# Mutating a minibinder against an AMP-binding enzyme

The target is an AMP-binding enzyme from Pseudomonadota.

Target sequence: MVIVSGFNVYPNEIEATVTAAHGVAECACIGVPSDKTGEALRVYVVKAPFAEASADDIIAHCRTELAGYKVPRQIVFVDALPKSNVGKILRRELRKLAEG

Starting binder sequence: GKSLSEIRREILKKYNDPEIEKFFKKLEKIAKKMDKVKSKKELIKLRQKLYRVMAEFGKKFGGKEYQKDIEKALKKWSKEVYKKYHKKFKKKNQ

Co-folded model of the target and the binder:
């Protein structure tokens, strides 16, 4: 659970919405620190092959589906998401990258 | 827009590689299932299967003369498919 401006935001809802956007193969949502909102939503996205996916298009898609405080602050494209041996996304590894 | 079988036939007119037919036949099977789904959740699962097949074959097609033709055709097809199903399921109704 991420808290944005005092509202509870559940990463699974954000991930389901972003995954439905054009050109998203998979994604993972984390909260990152924000001076203005306490936390902000960052979504790491692996692009689908043969697709033109942009952060602006994904955010626009989210705005059609989600309340404003649930719309991701930032989209970060990555080649792969960190995963365990059984394919579980390792969000701790994504948070480590965000601390940089 | 063109169906996957039409794209397959056009590409095979120019190039003779059995991997092209295998690739398109796998995509066509998944796309037929997508036409029959009743929910957005099931549609997204099948679309993710399409993406995995595309990624697998993208590795095999690297450096091949037909790579750019396939990429261009599938880029257009994927966008048309997104628009079709996004409109169909946008309001959680059929």

All structures and binding outcomes here are computed, and none has been measured.

## 1. p.Phe23Ile and p.Arg47Ser

Binder Phe23 grazes target Phe50, while binder Arg47 hydrogen-bonds to the target backbone at Thr19, Ala20 and Ala21. How does a mutant with isoleucine and serine in their places compare with the parent, the best design so far?

It comes out far behind in the prediction, with no reliable bound pose. Serine is probably too short to reach that backbone, though either mutation could contribute.

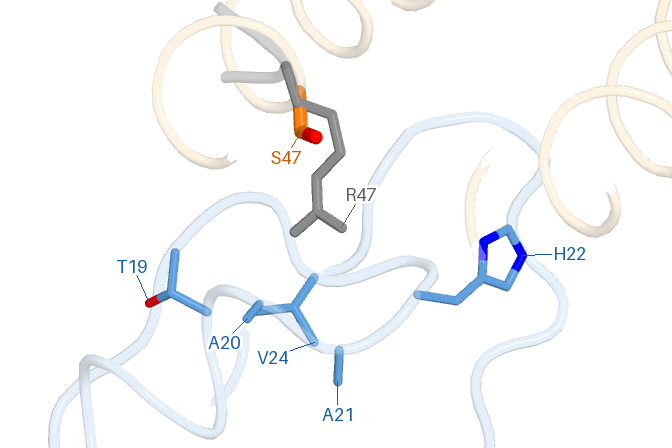
Binder p.Arg47Ser, with the old side chain gray, the new one orange, and target Thr19, Ala20, Ala21, His22 and Val24 blue. Dashes in these pictures mark polar contacts in a single prediction; a bond that most other predictions lack is treated as absent in the text.

## 2. p.Tyr51Leu and p.Glu71Ser

Binder Tyr51 lies against target Val24, Ala25, Ala48 and Pro49, and binder Glu71 against target Phe50. What happens when both shrink?

The prediction puts this mutant far behind and cannot place it confidently. Smaller side chains may leave these nonpolar surfaces poorly covered.

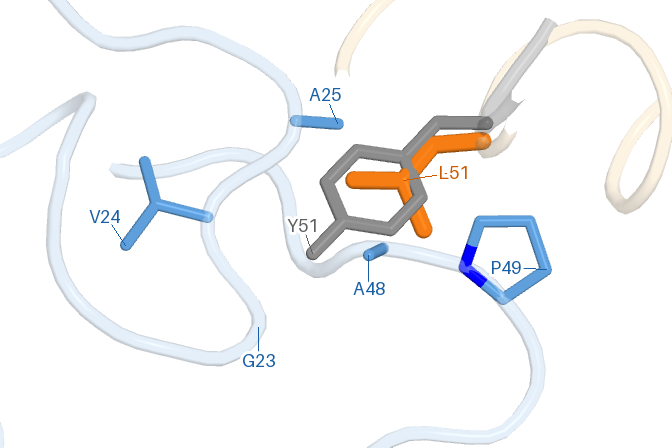
Binder p.Tyr51Leu, overlaid on the parent's pose, near target Val24, Ala25, Ala48 and Pro49.

## 3. p.Phe23Tyr and p.Arg47Asn

Binder Phe23, at the edge of target Phe50, gains a hydroxyl, and asparagine replaces the arginine bonded to target Thr19, Ala20 and Ala21. How does this pair fare?

It lands far behind the parent in the prediction, without a dependable pose. Asparagine can donate hydrogen bonds, but lacks the reach and charge that may matter here.

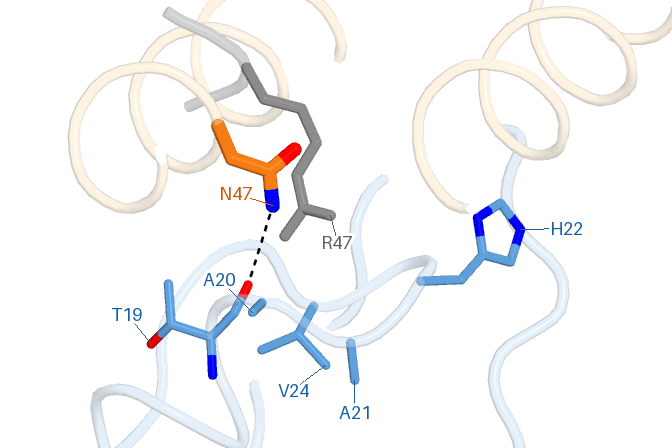
Binder p.Arg47Asn beside target Thr19, Ala20 and Ala21.

## 4. p.Arg47His and p.Ser78Ala

Binder Arg47 bonds to the target backbone from Thr19 to Ala21, and binder Ser78 brushes target His22. What do histidine and alanine do here?

The mutant comes out far behind in the prediction, its placement uncertain. Arginine's positive charge plausibly suits the carbonyls exposed where the target helix ends, whereas histidine is shorter and mostly neutral.

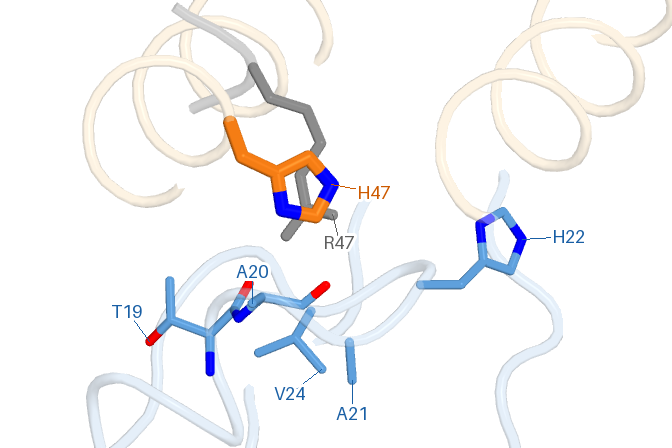
Binder p.Arg47His near target Thr19, Ala20 and Ala21.

## 5. p.Ile70Leu and p.Val81Ala

Neither Ile70 nor Val81, in the binder's fourth helix, touches the target consistently. Does changing them matter?

This mutant comes out ahead in the prediction and becomes the parent. Neither new residue makes steady contact. Binder Tyr51 gains a hydrogen bond to the backbone of target Gly23 but leaves target Pro49, and binder Tyr82 loses its hydrogen bond to target His61. These mixed shifts do not clearly explain the gain.

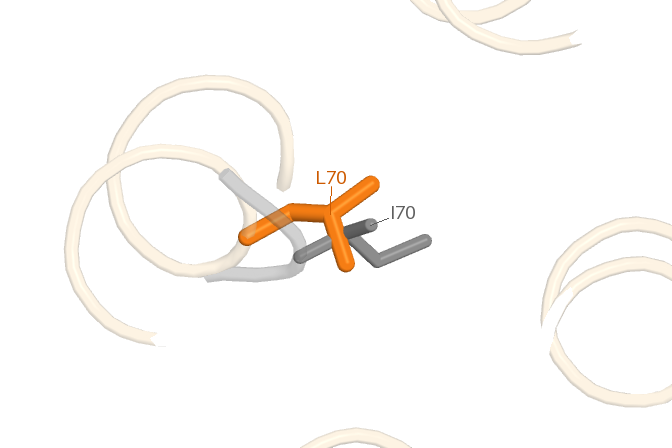
Binder p.Ile70Leu, with no target residue close enough to draw.

## 6. p.Arg47Trp and p.Gln48Ser

Binder Arg47 hydrogen-bonds to the target backbone from Thr19 to Ala21, and binder Gln48 does so at Val24 and Ala25. What follows from substituting tryptophan and serine?

The pair falls far behind in the prediction, and no trustworthy pose emerges. A rigid ring and a short hydroxyl probably cannot reproduce the bonds of long, flexible side chains.

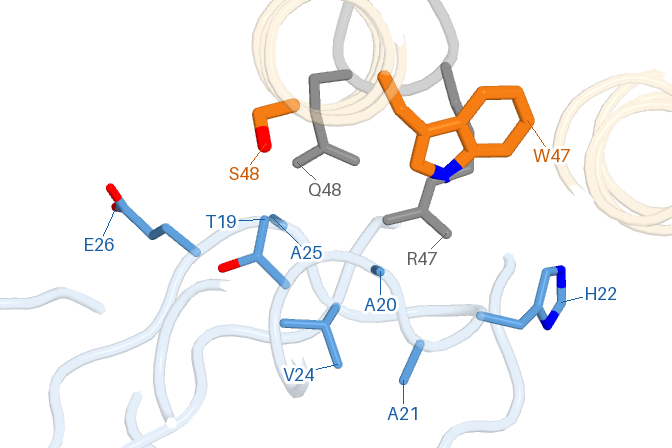
Binder p.Arg47Trp and p.Gln48Ser with target Thr19, Ala20, Ala21, Val24 and Ala25.

## 7. p.Gln67Met and p.Ser78Leu

Binder Gln67 has no lasting target contact, while binder Ser78 now hydrogen-bonds to the backbone of target Phe50. What if both become nonpolar?

The prediction places the mutant ahead, and both mutations carry forward. Binder Met67 and Leu78 settle against target Phe50, while binder Lys75 loses touch with it. Burying that aromatic ring may outweigh the lost hydrogen bond, though neither mutation is tested alone.

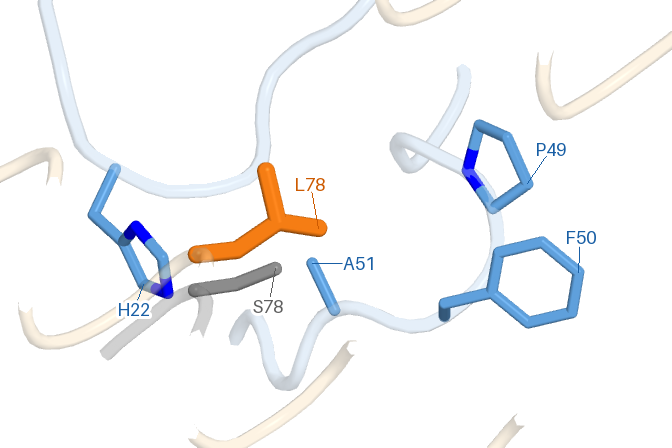
Binder p.Ser78Leu near target His22, Pro49, Phe50 and Ala51.

## 8. p.Tyr51Leu and p.Leu78Ile

Binder Tyr51 covers target Val24, Ala25 and Ala48, and binder Leu78 meets target Phe50. How do leucine and isoleucine compare?

They come out far behind in the prediction, with no convincing pose. Mutant 2 shares p.Tyr51Leu, which casts suspicion on losing the ring, although isoleucine's branching could also cost something.

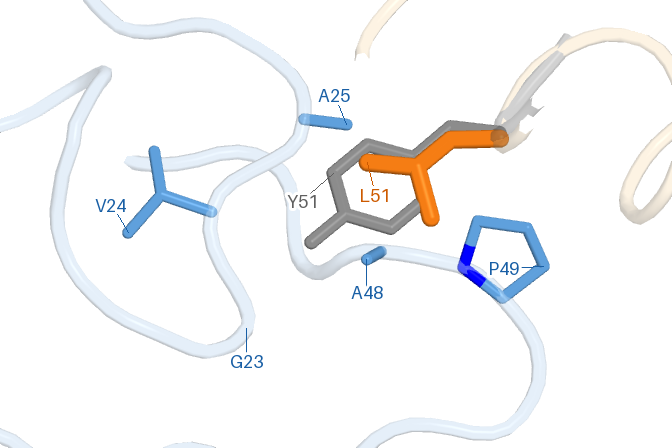
Binder p.Tyr51Leu beside target Val24, Ala25, Ala48 and Pro49.

## 9. p.Gly58Ile

Gly58, in the binder's third helix, makes no regular contact with the target. What does adding a branched side chain do?

Ahead in the prediction, this mutant becomes the parent. Binder Ile58 reaches target Phe50, and here the gain belongs to a single mutation. It probably fills space beside the ring, and replacing glycine may also steady the helix.

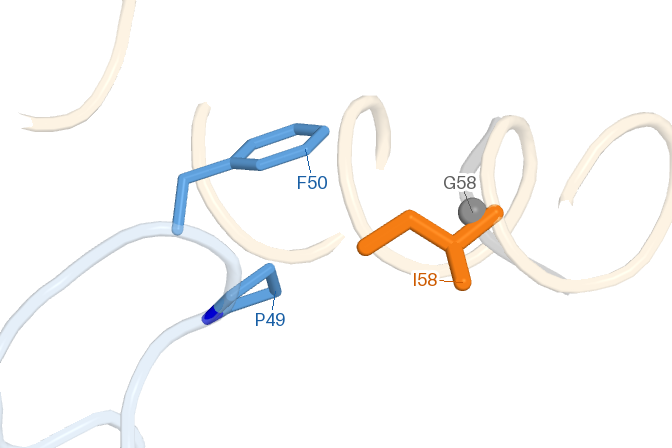
Binder p.Gly58Ile with target Pro49 and Phe50.

## 10. p.Arg47Ser and p.Tyr82Asn

Binder Arg47 bonds to the end of the target helix around Ala20, and binder Tyr82 rests on target Ala21 and His22. How do smaller polar residues fare?

In the prediction, they finish far behind. Binder Ser47 has no steady contact and Asn82 keeps only target His22. These losses apparently outweigh a new contact between binder Leu70 and target Phe50.

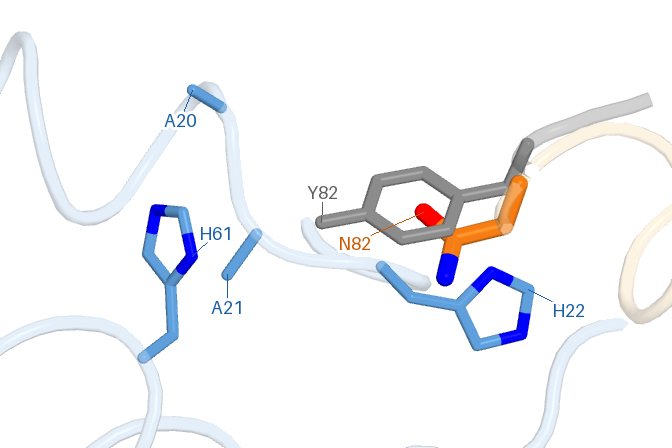
Binder p.Tyr82Asn near target Ala20, Ala21, His22 and His61.

## 11. p.Gln48Asn and p.Lys75Arg

Binder Gln48 hydrogen-bonds to the backbone of target Ala25, and binder Lys75 forms a salt bridge with target Glu52. What comes of swapping each for a close relative?

The mutant is about level in the prediction, so the parent stays. Binder Asn48 only skims target Ala25, while binder Arg75 keeps the bridge and adds contact with target Phe50. Binder Arg47 trades a backbone bond at target Ala20 for one at Val24. Gains and losses may cancel.

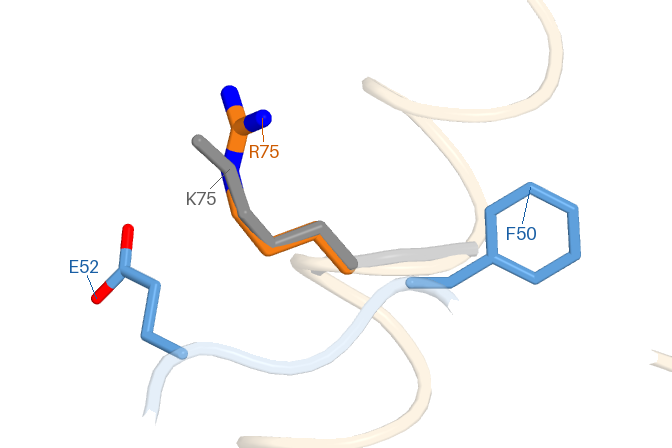
Binder p.Lys75Arg with target Phe50 and Glu52.

## 12. p.Met54Leu and p.Tyr82Trp

Binder Met54 touches target Pro49 and Phe50, and binder Tyr82 touches target Ala21 and His22. Where do leucine and tryptophan leave the design?

It comes out behind in the prediction. Both residues keep those partners, and binder Trp82 adds a backbone hydrogen bond to target Ala20. Binder Arg47 also bonds to target Val24, and binder Lys75 regains target Phe50. The contacts do not explain the setback.

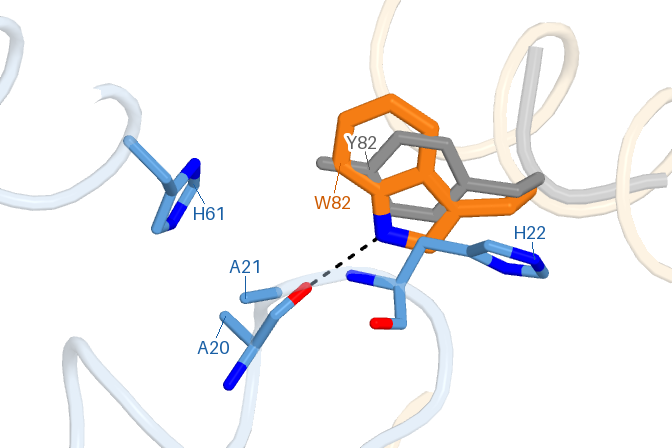
Binder p.Tyr82Trp beside target Ala20, Ala21, His22 and His61.

## 13. p.Leu74Met

Binder Leu74 sits against target Phe50. Does methionine make a difference?

The prediction shows little change, and leucine is retained. Binder Met74 meets the same residue, suggesting that either nonpolar side chain serves.

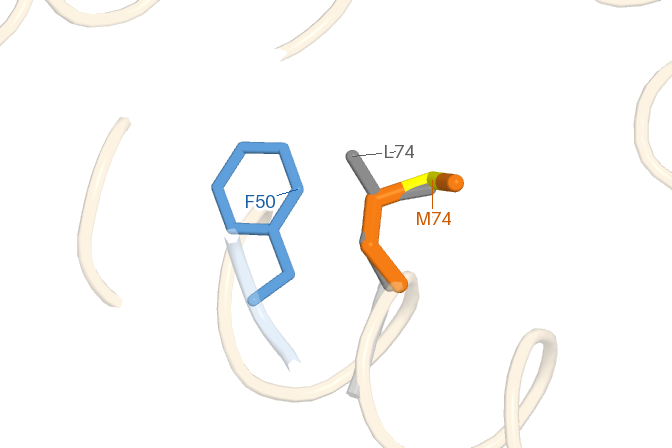
Binder p.Leu74Met next to target Phe50.

## 14. p.Arg47Tyr and p.Lys75Asn

Binder Arg47 bonds to target Thr19, Ala20 and Ala21, and binder Lys75 pairs with target Glu52. What if both become neutral?

This mutant comes out far behind in the prediction. Binder Tyr47 finds no steady partner, and binder Gln48 loses its bond to target Ala25. Binder Asn75 bonds to the backbone of target Phe50 and touches Glu52 without a salt bridge. The lost polar interactions probably account for the drop.

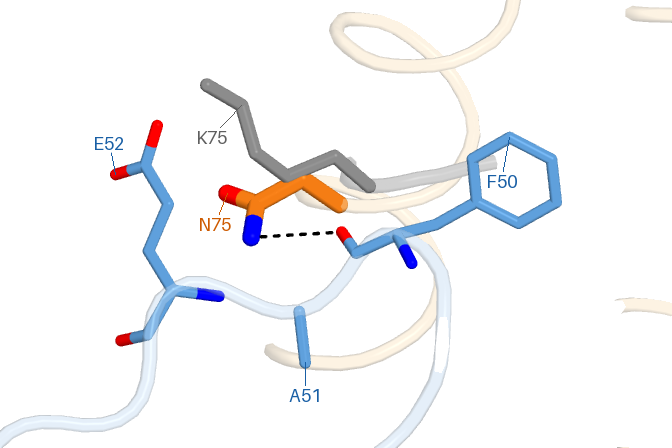
Binder p.Lys75Asn near target Phe50, Ala51 and Glu52.

## 15. p.Tyr51Arg and p.Ala55Val

Binder Tyr51 lies across target Ala25, Ala48 and Pro49, and binder Ala55 just reaches that proline. How do arginine and valine fare?

The prediction leaves them far behind, with the pose unresolved. A charge likely suits this nonpolar patch poorly, and valine may add crowding.

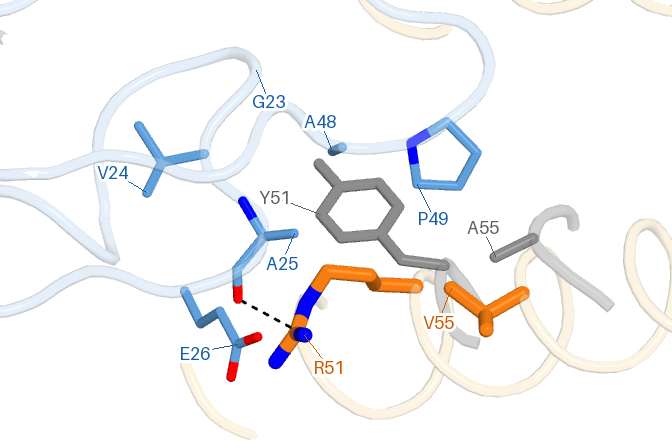
Binder p.Tyr51Arg and p.Ala55Val with target Val24, Ala25, Ala48 and Pro49.

## 16. p.Ile44Val

Binder Ile44 leans on target Ala20. What does trimming one carbon do?

Mutant and parent come out roughly even in the prediction, so isoleucine stays. Binder Val44 touches target Thr19 and Ala20, while binder Leu78 loses contact with target Ala51. The smaller branched residue seems sufficient.

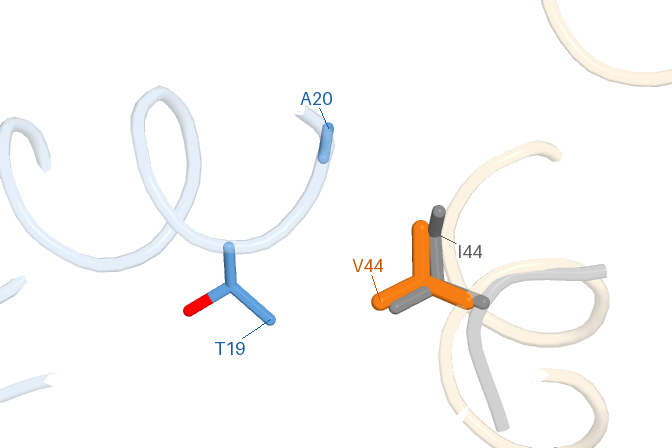
Binder p.Ile44Val beside target Thr19 and Ala20.

## 17. p.Lys40Arg and p.Lys79Leu

Binder Lys40 has only glancing contact with target Ala20, as does binder Lys79 with target His22 and Glu52. What happens when both are replaced?

The mutant moves ahead in the prediction and becomes the parent. Binder Arg40 rests on target Ala20 and forms a salt bridge with Glu65. Binder Leu79 lies against target His22, while binder Leu78 leaves target Ala51. The charge pair, the added packing or both could be responsible.

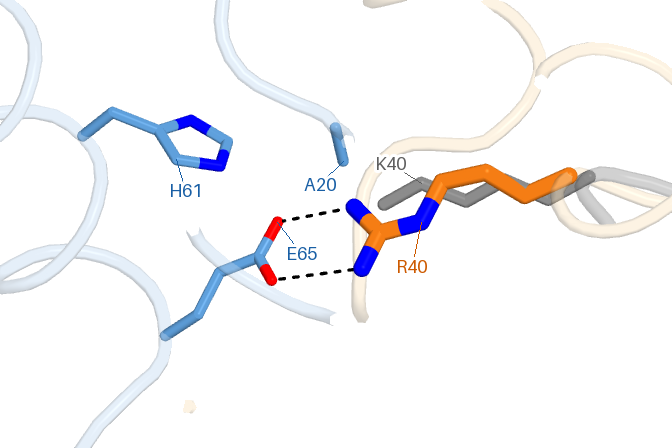
Binder p.Lys40Arg with target Ala20, His61 and Glu65.

## 18. p.Met54Leu and p.Tyr82Trp

Binder Met54 still touches target Pro49 and Phe50, and binder Tyr82 target Ala21 and His22. How do the mutations of mutant 12 fare in this parent?

This time they come out about level in the prediction and are not kept. Those contacts persist, binder Trp82 again bonds to the backbone of target Ala20, and binder Lys75 regains target Phe50. The pair's effect may depend on the surrounding sequence, but the extra contacts bring no predicted gain in either parent.

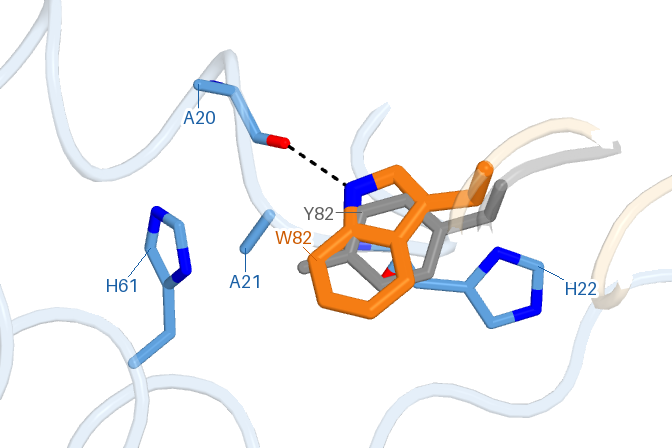
Binder p.Tyr82Trp near target Ala20, Ala21, His22 and His61.

## What the predictions favor

The best design is mutant 17, far ahead of the start in the prediction. It carries p.Lys40Arg, p.Gly58Ile, p.Gln67Met, p.Ile70Leu, p.Ser78Leu, p.Lys79Leu and p.Val81Ala.

Final binder sequence: GKSLSEIRREILKKYNDPEIEKFFKKLEKIAKKMDKVKSRKELIKLRQKLYRVMAEFIKKFGGKEYMKDLEKALKKWLLEAYKKYHKKFKKKNQ

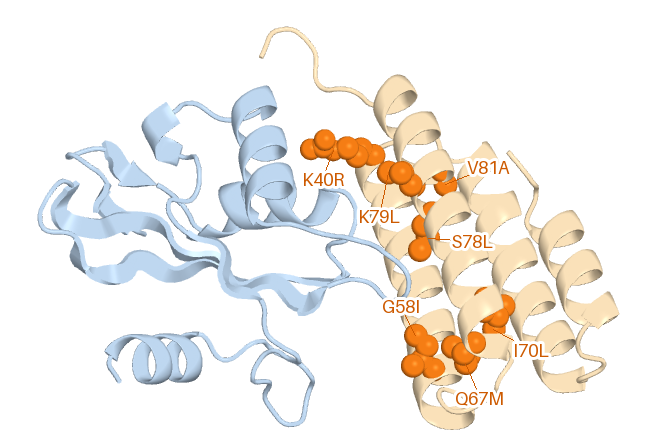
The final complex, with the target pale blue, the binder pale orange and side chains that differ from the start as orange spheres.

The predictions favor a largely nonpolar pocket around target Phe50, built from binder Met54, Ile58, Met67, Leu74 and Leu78, with Glu71 alongside. Methionine also serves at binder position 74. Near target Ala20, Ala21 and His22, the favored binder has isoleucine or valine at 44, leucine at 79 and tyrosine at 82. Its Arg40 and Lys75 offer positive charges to target Glu65 and Glu52, and its Gln48 bonds to the backbone of target Ala25.

Most consistently, the predictions favor keeping binder Arg47 on the target backbone from Thr19 to Ala21, and binder Tyr51 across target Ala25, Ala48 and Pro49. Every mutant replacing either falls far behind, although each also carries another mutation. On that evidence, avoid shorter or aromatic residues at binder position 47, and avoid giving up the ring at 51.